User: The target is the UPF0434 protein CBD16_10100 from Pseudomonadota.

Target sequence: MKKDSKDSFDVSLLDIIVCPVTKEKLSYDKKNNELLSSKANLAFPIKEGIPILLLEEARKISRS

Starting antibody Fv, with heavy (HC) and light (LC) chains each numbered sequentially: VH: EVQLVESGGGLVQPGGSLRLSCAASGFDIFYYLMNWVRQAPGKGLEWVSWIIPTAGQIYYADSVKGRFTISRDNAKNSLSLQMNSLRDEDTAVYYCARRRLNVSGGGMDVWGQGTTVTVSS VL: DIQMTQSPSSVSASVGDRVTITCRASQGIRNVLAWYQQKPGKAPKFLIYAASTLQSGVPSRFSGSGSGTDFTLTISSLQPEDFATYYCLQYSSAPYTFGGGTKVEIK

Predicted starting complex, target first:
């Protein structure tokens, strides 16, 4: 729970980055530390605060 | 040590082409939003282009759109700017700069020394 | 596009003076604003990000404030090495835009 906040994702990037598949805006999932593309059902990992916007690194989102 | 070094500047005639390179050391450019910024003699700073880590999202200033192409080579840890159809107004010092993605509100924190492009008939 | 209006364009000051530089954005940019110092023949030096956060190694006499559209850089007690040109940068949206610069000169 006590992670270094300096390694947090820079949410200001949400204004300029988009999903590489759909070109839609991404949302930040703080709990899983991921960027979500709802139309593509993909979650892109954030590693050490750096978003990894690569399809082969994305997790598929399951509807619950 | 984190460092950016630009090269490839020179004198070129209007309508000519030039390719700038930016070599990064001490960090992996894959994880950064990379930028070109220029400064004409005696003038202020002008942002030119950026490219994200995946190379799938690129943005250009209107003044260079269609003439300049930004690219990155992650294997060589380098950034490039291909400049075609050069004009007198493209005369400037060209800087590469990285934008931090791992600090809230992070800006362009590391800049190269610049390389000079002169477009003159 | 977001225009940055920086003022004043120049200021003459003495060592020890308090210097204030302002930037106004044409649209709200929250706190996504940086300040740079540039000396002739050199690349810009990163001073402040997120409007008010000092970059590591920057002297505490530099401070930034503001959010939304109105931003201020303050040098509380000007030193000889602070004579330079200062730029603000909005990096909230592309195209990124710089203010026109403020030249701080010896009085």
């Amino acid at each position: 729970m006590k992670k270094d906040s300096k390694d947090s994702f820079d949410v200001s990037l949400l204004d300029i980055i988009v999903c590489p598949v759909t070109k839609e805006k991404l949302s930040y999932d703080k709990k899983n530390n991921e960027l979500l593309s709802s139309k593509a059902n993909l979650a892109f990992p954030i590693k050490e605060g750096i978003p990894i916007l690569l399809l082969e690194e994305a997790r598929k989102i399951s509807r619950s | 040590e984190v460092q950016l070094v630009e090269s490839g500047g020179g004198l070129v005639q209007p309508g000519g082409s030039l390719r700038l390179s930016c070599a990064a050391s001490g960090f992996d450019i894959f994880y950064y939003l990379m930028n070109w910024v220029r400064q004409a003699p005696g003038k202020g700073l002008e942002w030119v282009s950026w490219i994200i880590p995946t190379a799938g999202q690129i943005y250009y200033a209107d003044s260079v759109k269609g003439r300049f192409t930004i690219s990155r080579d992650n294997a060589k840890n380098s950034l490039s700017l291909q400049m075609n159809s050069l004009r007198d107004e493209d005369t400037a010092v060209y800087y590469c700069a990285r934008r931090r993605l791992n600090v809230s509100g992070g800006g362009m924190d590391v800049w190269g020394q610049g390389t000079t492009v002169t477009v003159s008939s | 596009d977001i225009q940055m209006t920086q003022s004043p364009s120049s200021v003459s000051a003495s060592v020890g003076d308090r210097v204030t530089i302002t930037c106004r954005a044409s649209q709200g940019i929250r706190n996504v604003l940086a300040w740079y110092q540039q000396k002739p023949g050199k690349a810009p030096k990163f001073l402040i990000y997120a409007a008010s956060t000092l970059q590591s190694g920057v002297p505490s006499r530099f401070s930034g404030s503001g959010s939304g559209t109105d931003f201020t850089l303050t040098i509380s007690s000007l030193q000889p090495e602070d004579f330079a040109t200062y730029y603000c940068l909005q990096y909230s949206s592309a195209p990124y835009t710089f203010g026109g610069g403020t030249k701080v000169e010896i009085k």

Every structure and binding outcome here is predicted rather than measured. What does HC Gln57→Met do?

Model: The mutant is a comparable predicted binder, so the starting design remains the parent sequence. In CDR-H2, Gln57 rests against target Val18 and hydrogen-bonds to its backbone. Methionine lacks the amide for that bond, but its placement is uncertain, so the tie is unexplained.

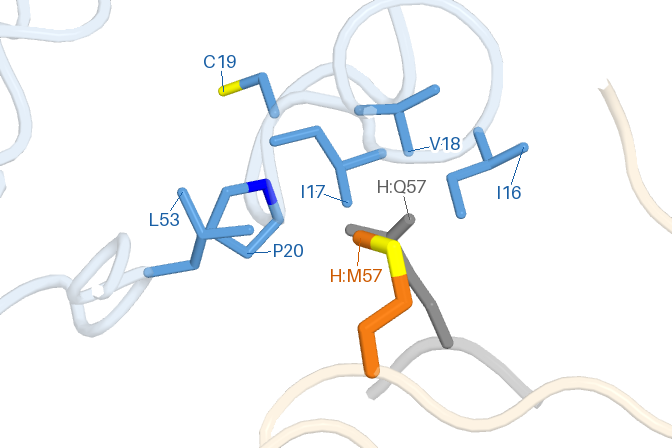
HC Gln57→Met near target Ile17 and Val18, with the old side chain gray, the new one orange and target residues blue. In every panel, a dashed line is a polar contact in that particular model; a bond that most other predictions lack is treated as absent in the text.

User: What about HC Thr54→Val?

Model: This is a better predicted binder and becomes the parent sequence. The CDR-H2 threonine lies against target Leu53 and Leu54, while valine keeps only Leu53. Trading a hydroxyl for a methyl may suit this nonpolar patch, though the contacts alone show no gain: HC Gln57 lets go of target Val18, and HC Gly105 loses its backbone hydrogen bond to target Asp10.

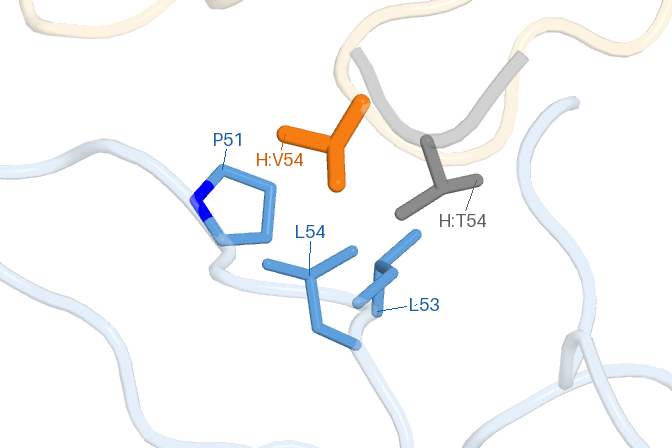
HC Thr54→Val beside target Pro51, Leu53 and Leu54.

User: How does LC Ser92→Tyr fare?

Model: It gives a poorer predicted binder and is dropped. This CDR-L3 serine grazes target Asp15 and Ile16. A rigid aromatic ring may fit badly there, but the mutant has no reliable pose to confirm it.

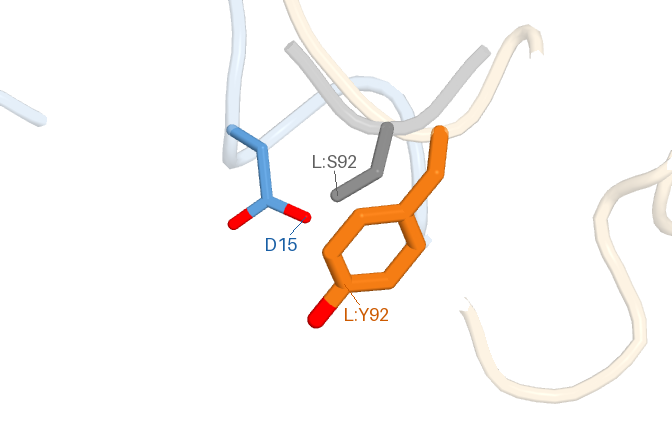
LC Ser92→Tyr beside target Asp15.

User: And LC Leu54→Ile?

Model: The mutant is about as good a predicted binder as the parent sequence, which stays. Neither side chain makes lasting contact with the target from this CDR-L2 position.

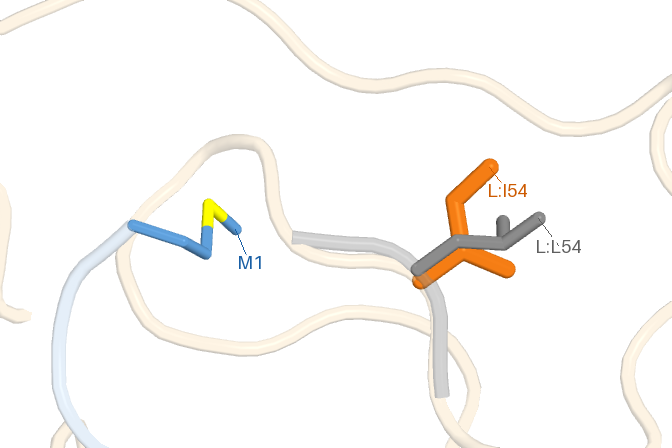
LC Leu54→Ile with target Met1.

User: What happens with HC Pro53→Leu + LC Thr53→Ser?

Model: The pair makes a far better predicted binder, and both substitutions carry forward. In CDR-H2, proline has no stable contact, while leucine brushes target Leu54. In CDR-L2, serine gives up threonine's faint contact with target Lys2.

The pose also shifts. HC Val54 moves its packing from target Leu53 to Ile52 and forms a backbone-to-backbone hydrogen bond with target Leu53, against which HC Ala55 now settles. HC Arg99 stops packing against target Leu13. Removing proline may free the loop to pair with the target's backbone, but neither substitution is tested alone.

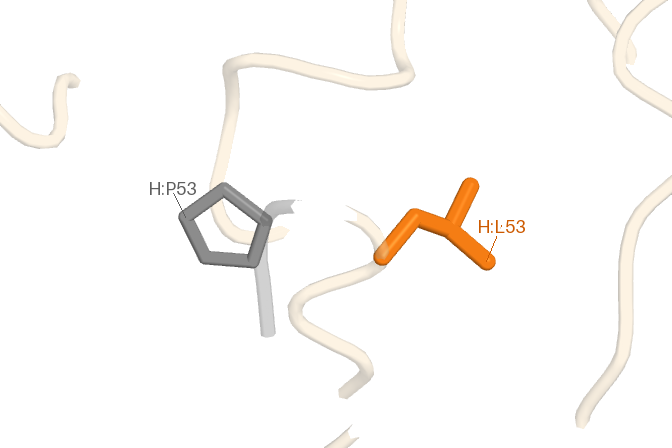
HC Pro53→Leu, with the old binder laid onto the new pose and no target residue near enough to draw.

User: What about HC Gly105→Tyr + LC Arg30→Gln?

Model: That is a far poorer predicted binder, so neither is kept. In the parent sequence, Gly105 in CDR-H3 skims target Asp10, and Arg30 in CDR-L1 forms a salt bridge with target Asp15. The mutant cannot be placed with confidence. Lost charge, added bulk or both could be responsible.

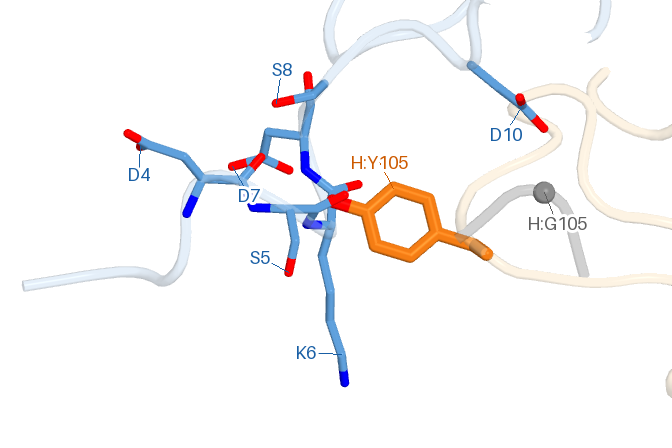
HC Gly105→Tyr, laid onto the earlier design's pose, near target Asp7, Ser8 and Asp10.

User: And HC Tyr31→Arg?

Model: A poorer predicted binder results, and tyrosine stays. Both side chains lean on target Ile50 from CDR-H1, so the contacts do not explain the difference. An aromatic face may cover isoleucine better than a flexible, charged chain does.

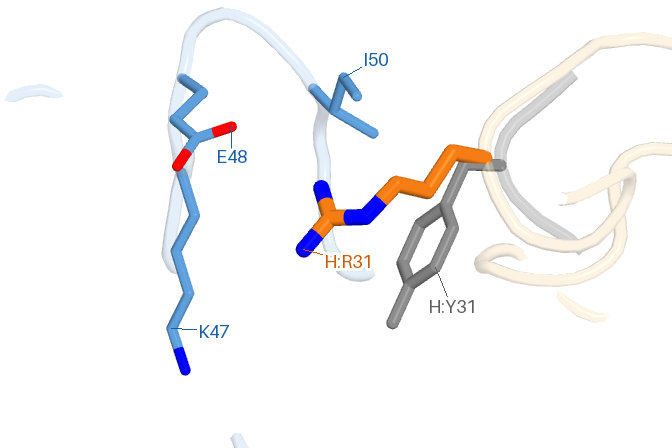
HC Tyr31→Arg near target Lys47, Glu48 and Ile50.

User: What does HC Ile52→Asn do?

Model: It makes a much poorer predicted binder and is set aside. This CDR-H2 isoleucine only grazes target Ile17, yet with asparagine no dependable pose emerges. The hydrophobic side chain may support the loop's shape.

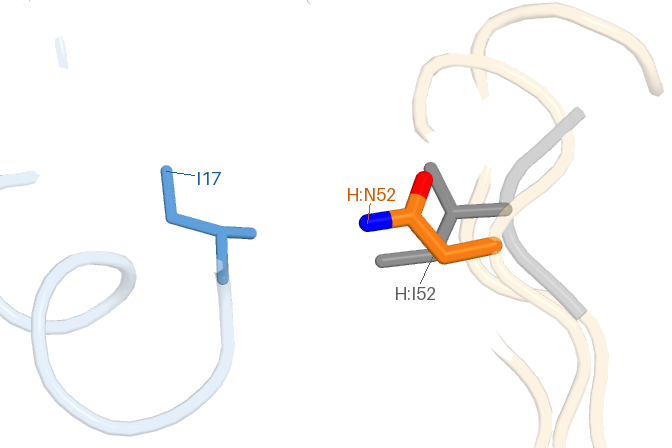
HC Ile52→Asn beside target Ile17.

User: How about HC Ala55→Leu + LC Tyr96→Gly?

Model: This mutant is a far poorer predicted binder, and the parent sequence stands. Leucine extends alanine's contact with target Leu53 to Ile17 and Pro51, and LC Ser92 gains a hydrogen bond to target Asp15. However, glycine loses tyrosine's light touch on target Ile16, HC Val54 loses both its packing and its backbone bond, and HC Val103 leaves target Ser5. Leucine may displace CDR-H2, or glycine may leave a gap at CDR-L3.

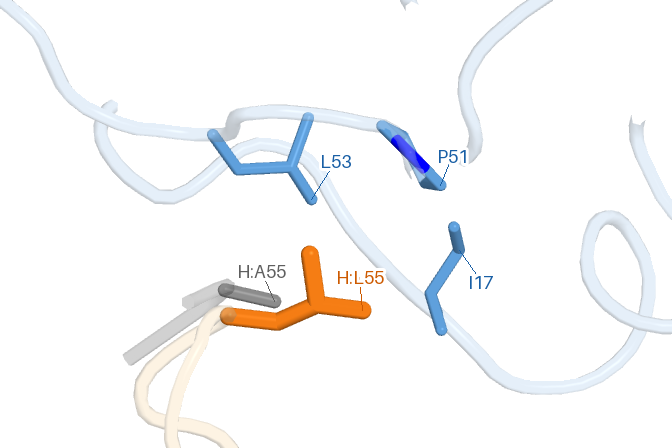
HC Ala55→Leu among target Ile17, Pro51 and Leu53.

User: What comes of HC Gln57→Ile?

Model: It is a poorer predicted binder, so glutamine remains. In the current parent sequence, Gln57 lies against target Ile17 and Val18 and again bonds to the Val18 backbone. Isoleucine keeps only the Ile17 contact. Since methionine also lacks the amide and ties in the starting design, isoleucine's branched shape or the shifted pose may matter alongside the lost bond.

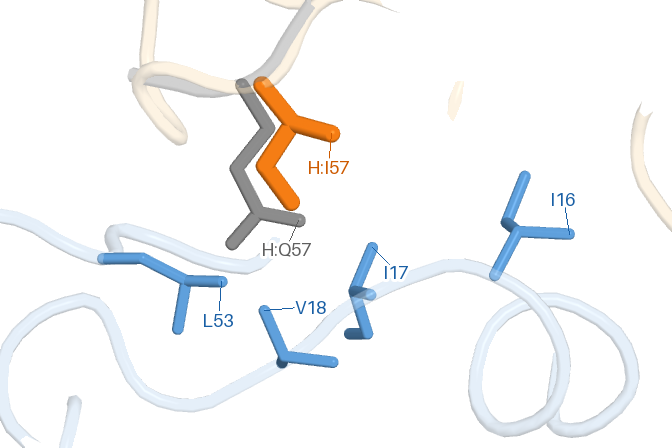
HC Gln57→Ile near target Ile16, Ile17 and Val18.

User: And HC Gln57→Tyr + HC Ser104→Lys?

Model: Together they yield a much poorer predicted binder and are discarded. Tyrosine replaces the amide that bonds to target Val18, while lysine adds length and charge where CDR-H3 brushes target Ser5. The pose is uncertain, and the two effects cannot be separated.

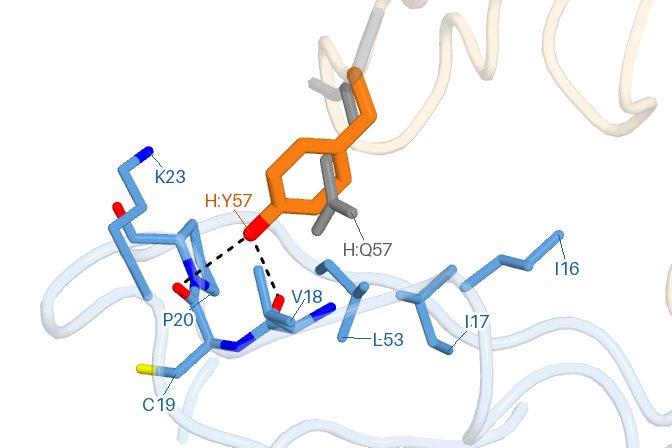
HC Gln57→Tyr near target Ile17, Val18 and Pro20.

User: What about LC Ser92→Arg + LC Ser93→Met?

Model: The result is a similar predicted binder, leaving the parent sequence unchanged. Ser92 lightly touches target Ser12, Asp15 and Ile16, whereas arginine packs against Asp15 and forms a salt bridge. Ser93 grazes target Ile16, and methionine grazes Asp15 as well. HC Val103 loses target Ser5, which may offset the bridge, or the bridge may simply add little in competition with water.

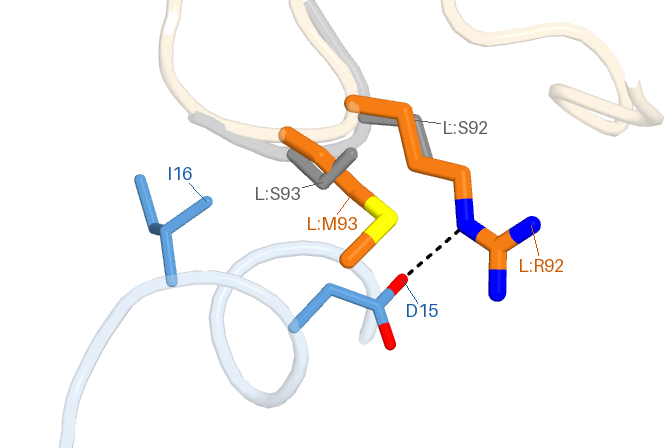
LC Ser92→Arg + LC Ser93→Met beside target Asp15 and Ile16.

User: How does HC Gln57→Arg + HC Leu101→Lys fare?

Model: It is a far poorer predicted binder and goes no further. Gln57 holds target Ile17 and Val18, and Leu101 in CDR-H3 sits against target Leu13 and Ile50. Charges probably suit these nonpolar surfaces badly, though there is no trustworthy pose, and neither substitution can be singled out.

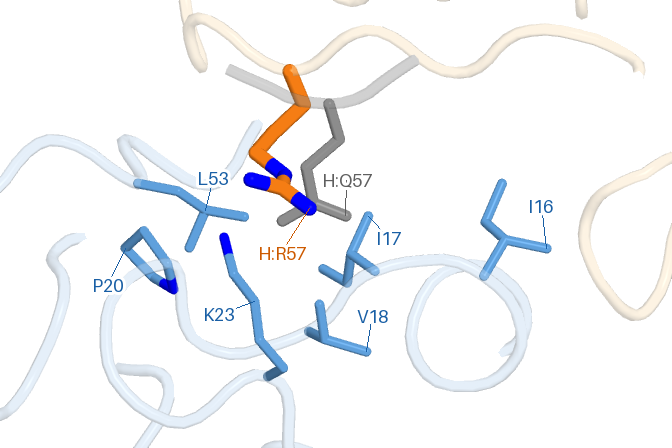
HC Gln57→Arg near target Ile17, Val18 and Lys23.

User: And HC Val54→Trp + HC Leu101→Phe?

Model: A much poorer predicted binder comes out, so both are dropped. Val54 fits against target Ile52 and bonds to the backbone of target Leu53, while Leu101 covers target Leu13 and Ile50. One or both rings may be too large, although the mutant's pose is too uncertain to show a clash.

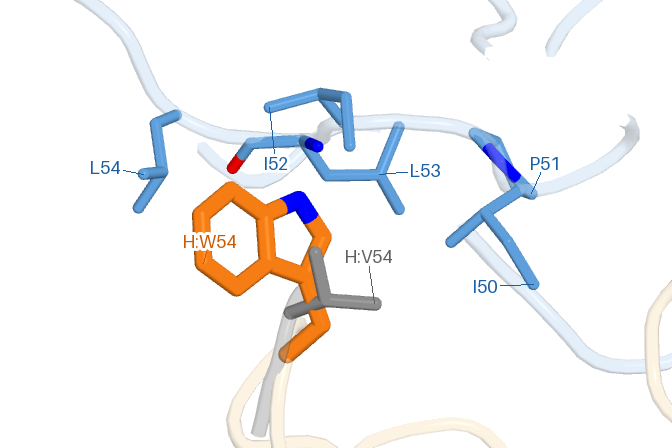
HC Val54→Trp beside target Ile50 through Leu54.

User: What does HC Arg99→Leu + HC Val103→Tyr do?

Model: This CDR-H3 pair gives a far poorer predicted binder and is not kept. Leucine loses arginine's salt bridge to target Asp10 and finds no stable partner. Tyrosine rests on target Lys6, replacing valine's packing against target Ser5 and Ser8 and its backbone bond with Ser8. HC Leu101 also leaves target Ile50, and LC Val32 leaves target Ser12. The lost bridge is a plausible cause, but it is not isolated.

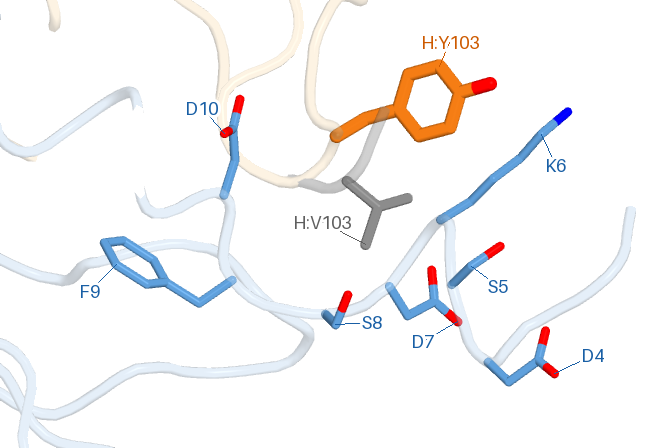
HC Val103→Tyr near target Ser5, Lys6 and Ser8.

User: What about HC Ser104→Pro?

Model: The mutant is a better predicted binder and becomes the parent sequence. Serine brushes target Ser5, while proline lightly meets target Ser8, Phe9 and Asp10. HC Asn102 gains packing against target Ile50 but loses its bond to the backbone of target Lys6. HC Val103 loses target Ser5 and its backbone bond with target Ser8. Proline may stiffen CDR-H3 in a shape that suits the surface around target Ile50.

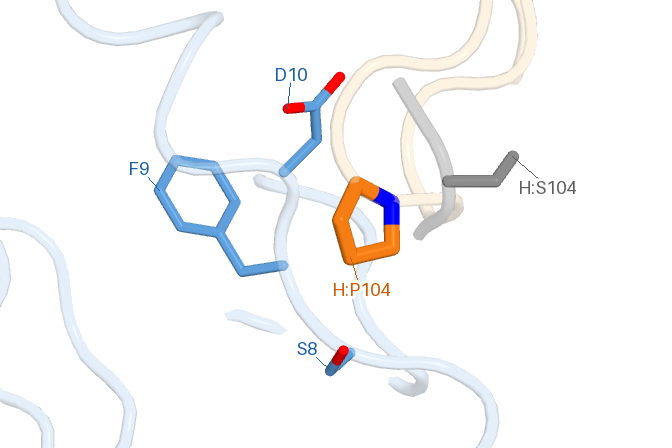
HC Ser104→Pro beside target Ser8, Phe9 and Asp10.

User: Which design is best overall?

Model: It carries HC Pro53→Leu + HC Thr54→Val + HC Ser104→Pro + LC Thr53→Ser. It is a far better predicted binder than the start, with an interface modelled at moderate confidence.

Its sequence: VH: EVQLVESGGGLVQPGGSLRLSCAASGFDIFYYLMNWVRQAPGKGLEWVSWIILVAGQIYYADSVKGRFTISRDNAKNSLSLQMNSLRDEDTAVYYCARRRLNVPGGGMDVWGQGTTVTVSS VL: DIQMTQSPSSVSASVGDRVTITCRASQGIRNVLAWYQQKPGKAPKFLIYAASSLQSGVPSRFSGSGSGTDFTLTISSLQPEDFATYYCLQYSSAPYTFGGGTKVEIK

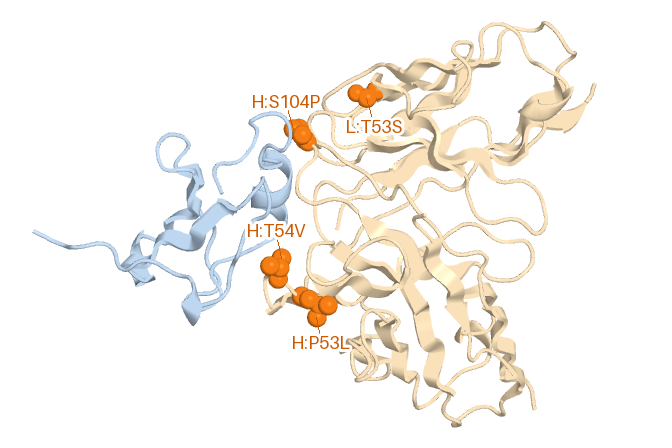
The whole final complex, with the target pale blue, the binder pale orange and side chains that differ from the start as orange spheres.

User: What does this target want from a binder?

Model: The predictions favor closely fitting nonpolar side chains. In CDR-H2, compact HC Val54 and Ala55 meet target Ile52 and Leu53, reinforced by a backbone hydrogen bond, while HC Leu101 covers target Leu13 and Pro51. Aromatics add to this, with HC Phe30 on target Leu54, HC Tyr31 on target Ile50, and HC Trp50 and LC Tyr96 on target Ile16. Isoleucine at HC 52 and proline at HC 104 are preferred despite little direct contact.

The favored design also keeps its polar anchors. HC Arg99 and LC Arg30 pair with target Asp10 and Asp15, and the amides of HC Gln57 and Asn102 bond to the backbone at target Val18 and Glu48.

The predictions disfavor arginine at HC 31, asparagine at HC 52, isoleucine at HC 57 and tyrosine at LC 92. Less certainly, because the evidence comes from paired substitutions, they argue against removing either anchoring arginine, enlarging HC Val54 or Ala55, or putting charges or rings at HC 57 and 101.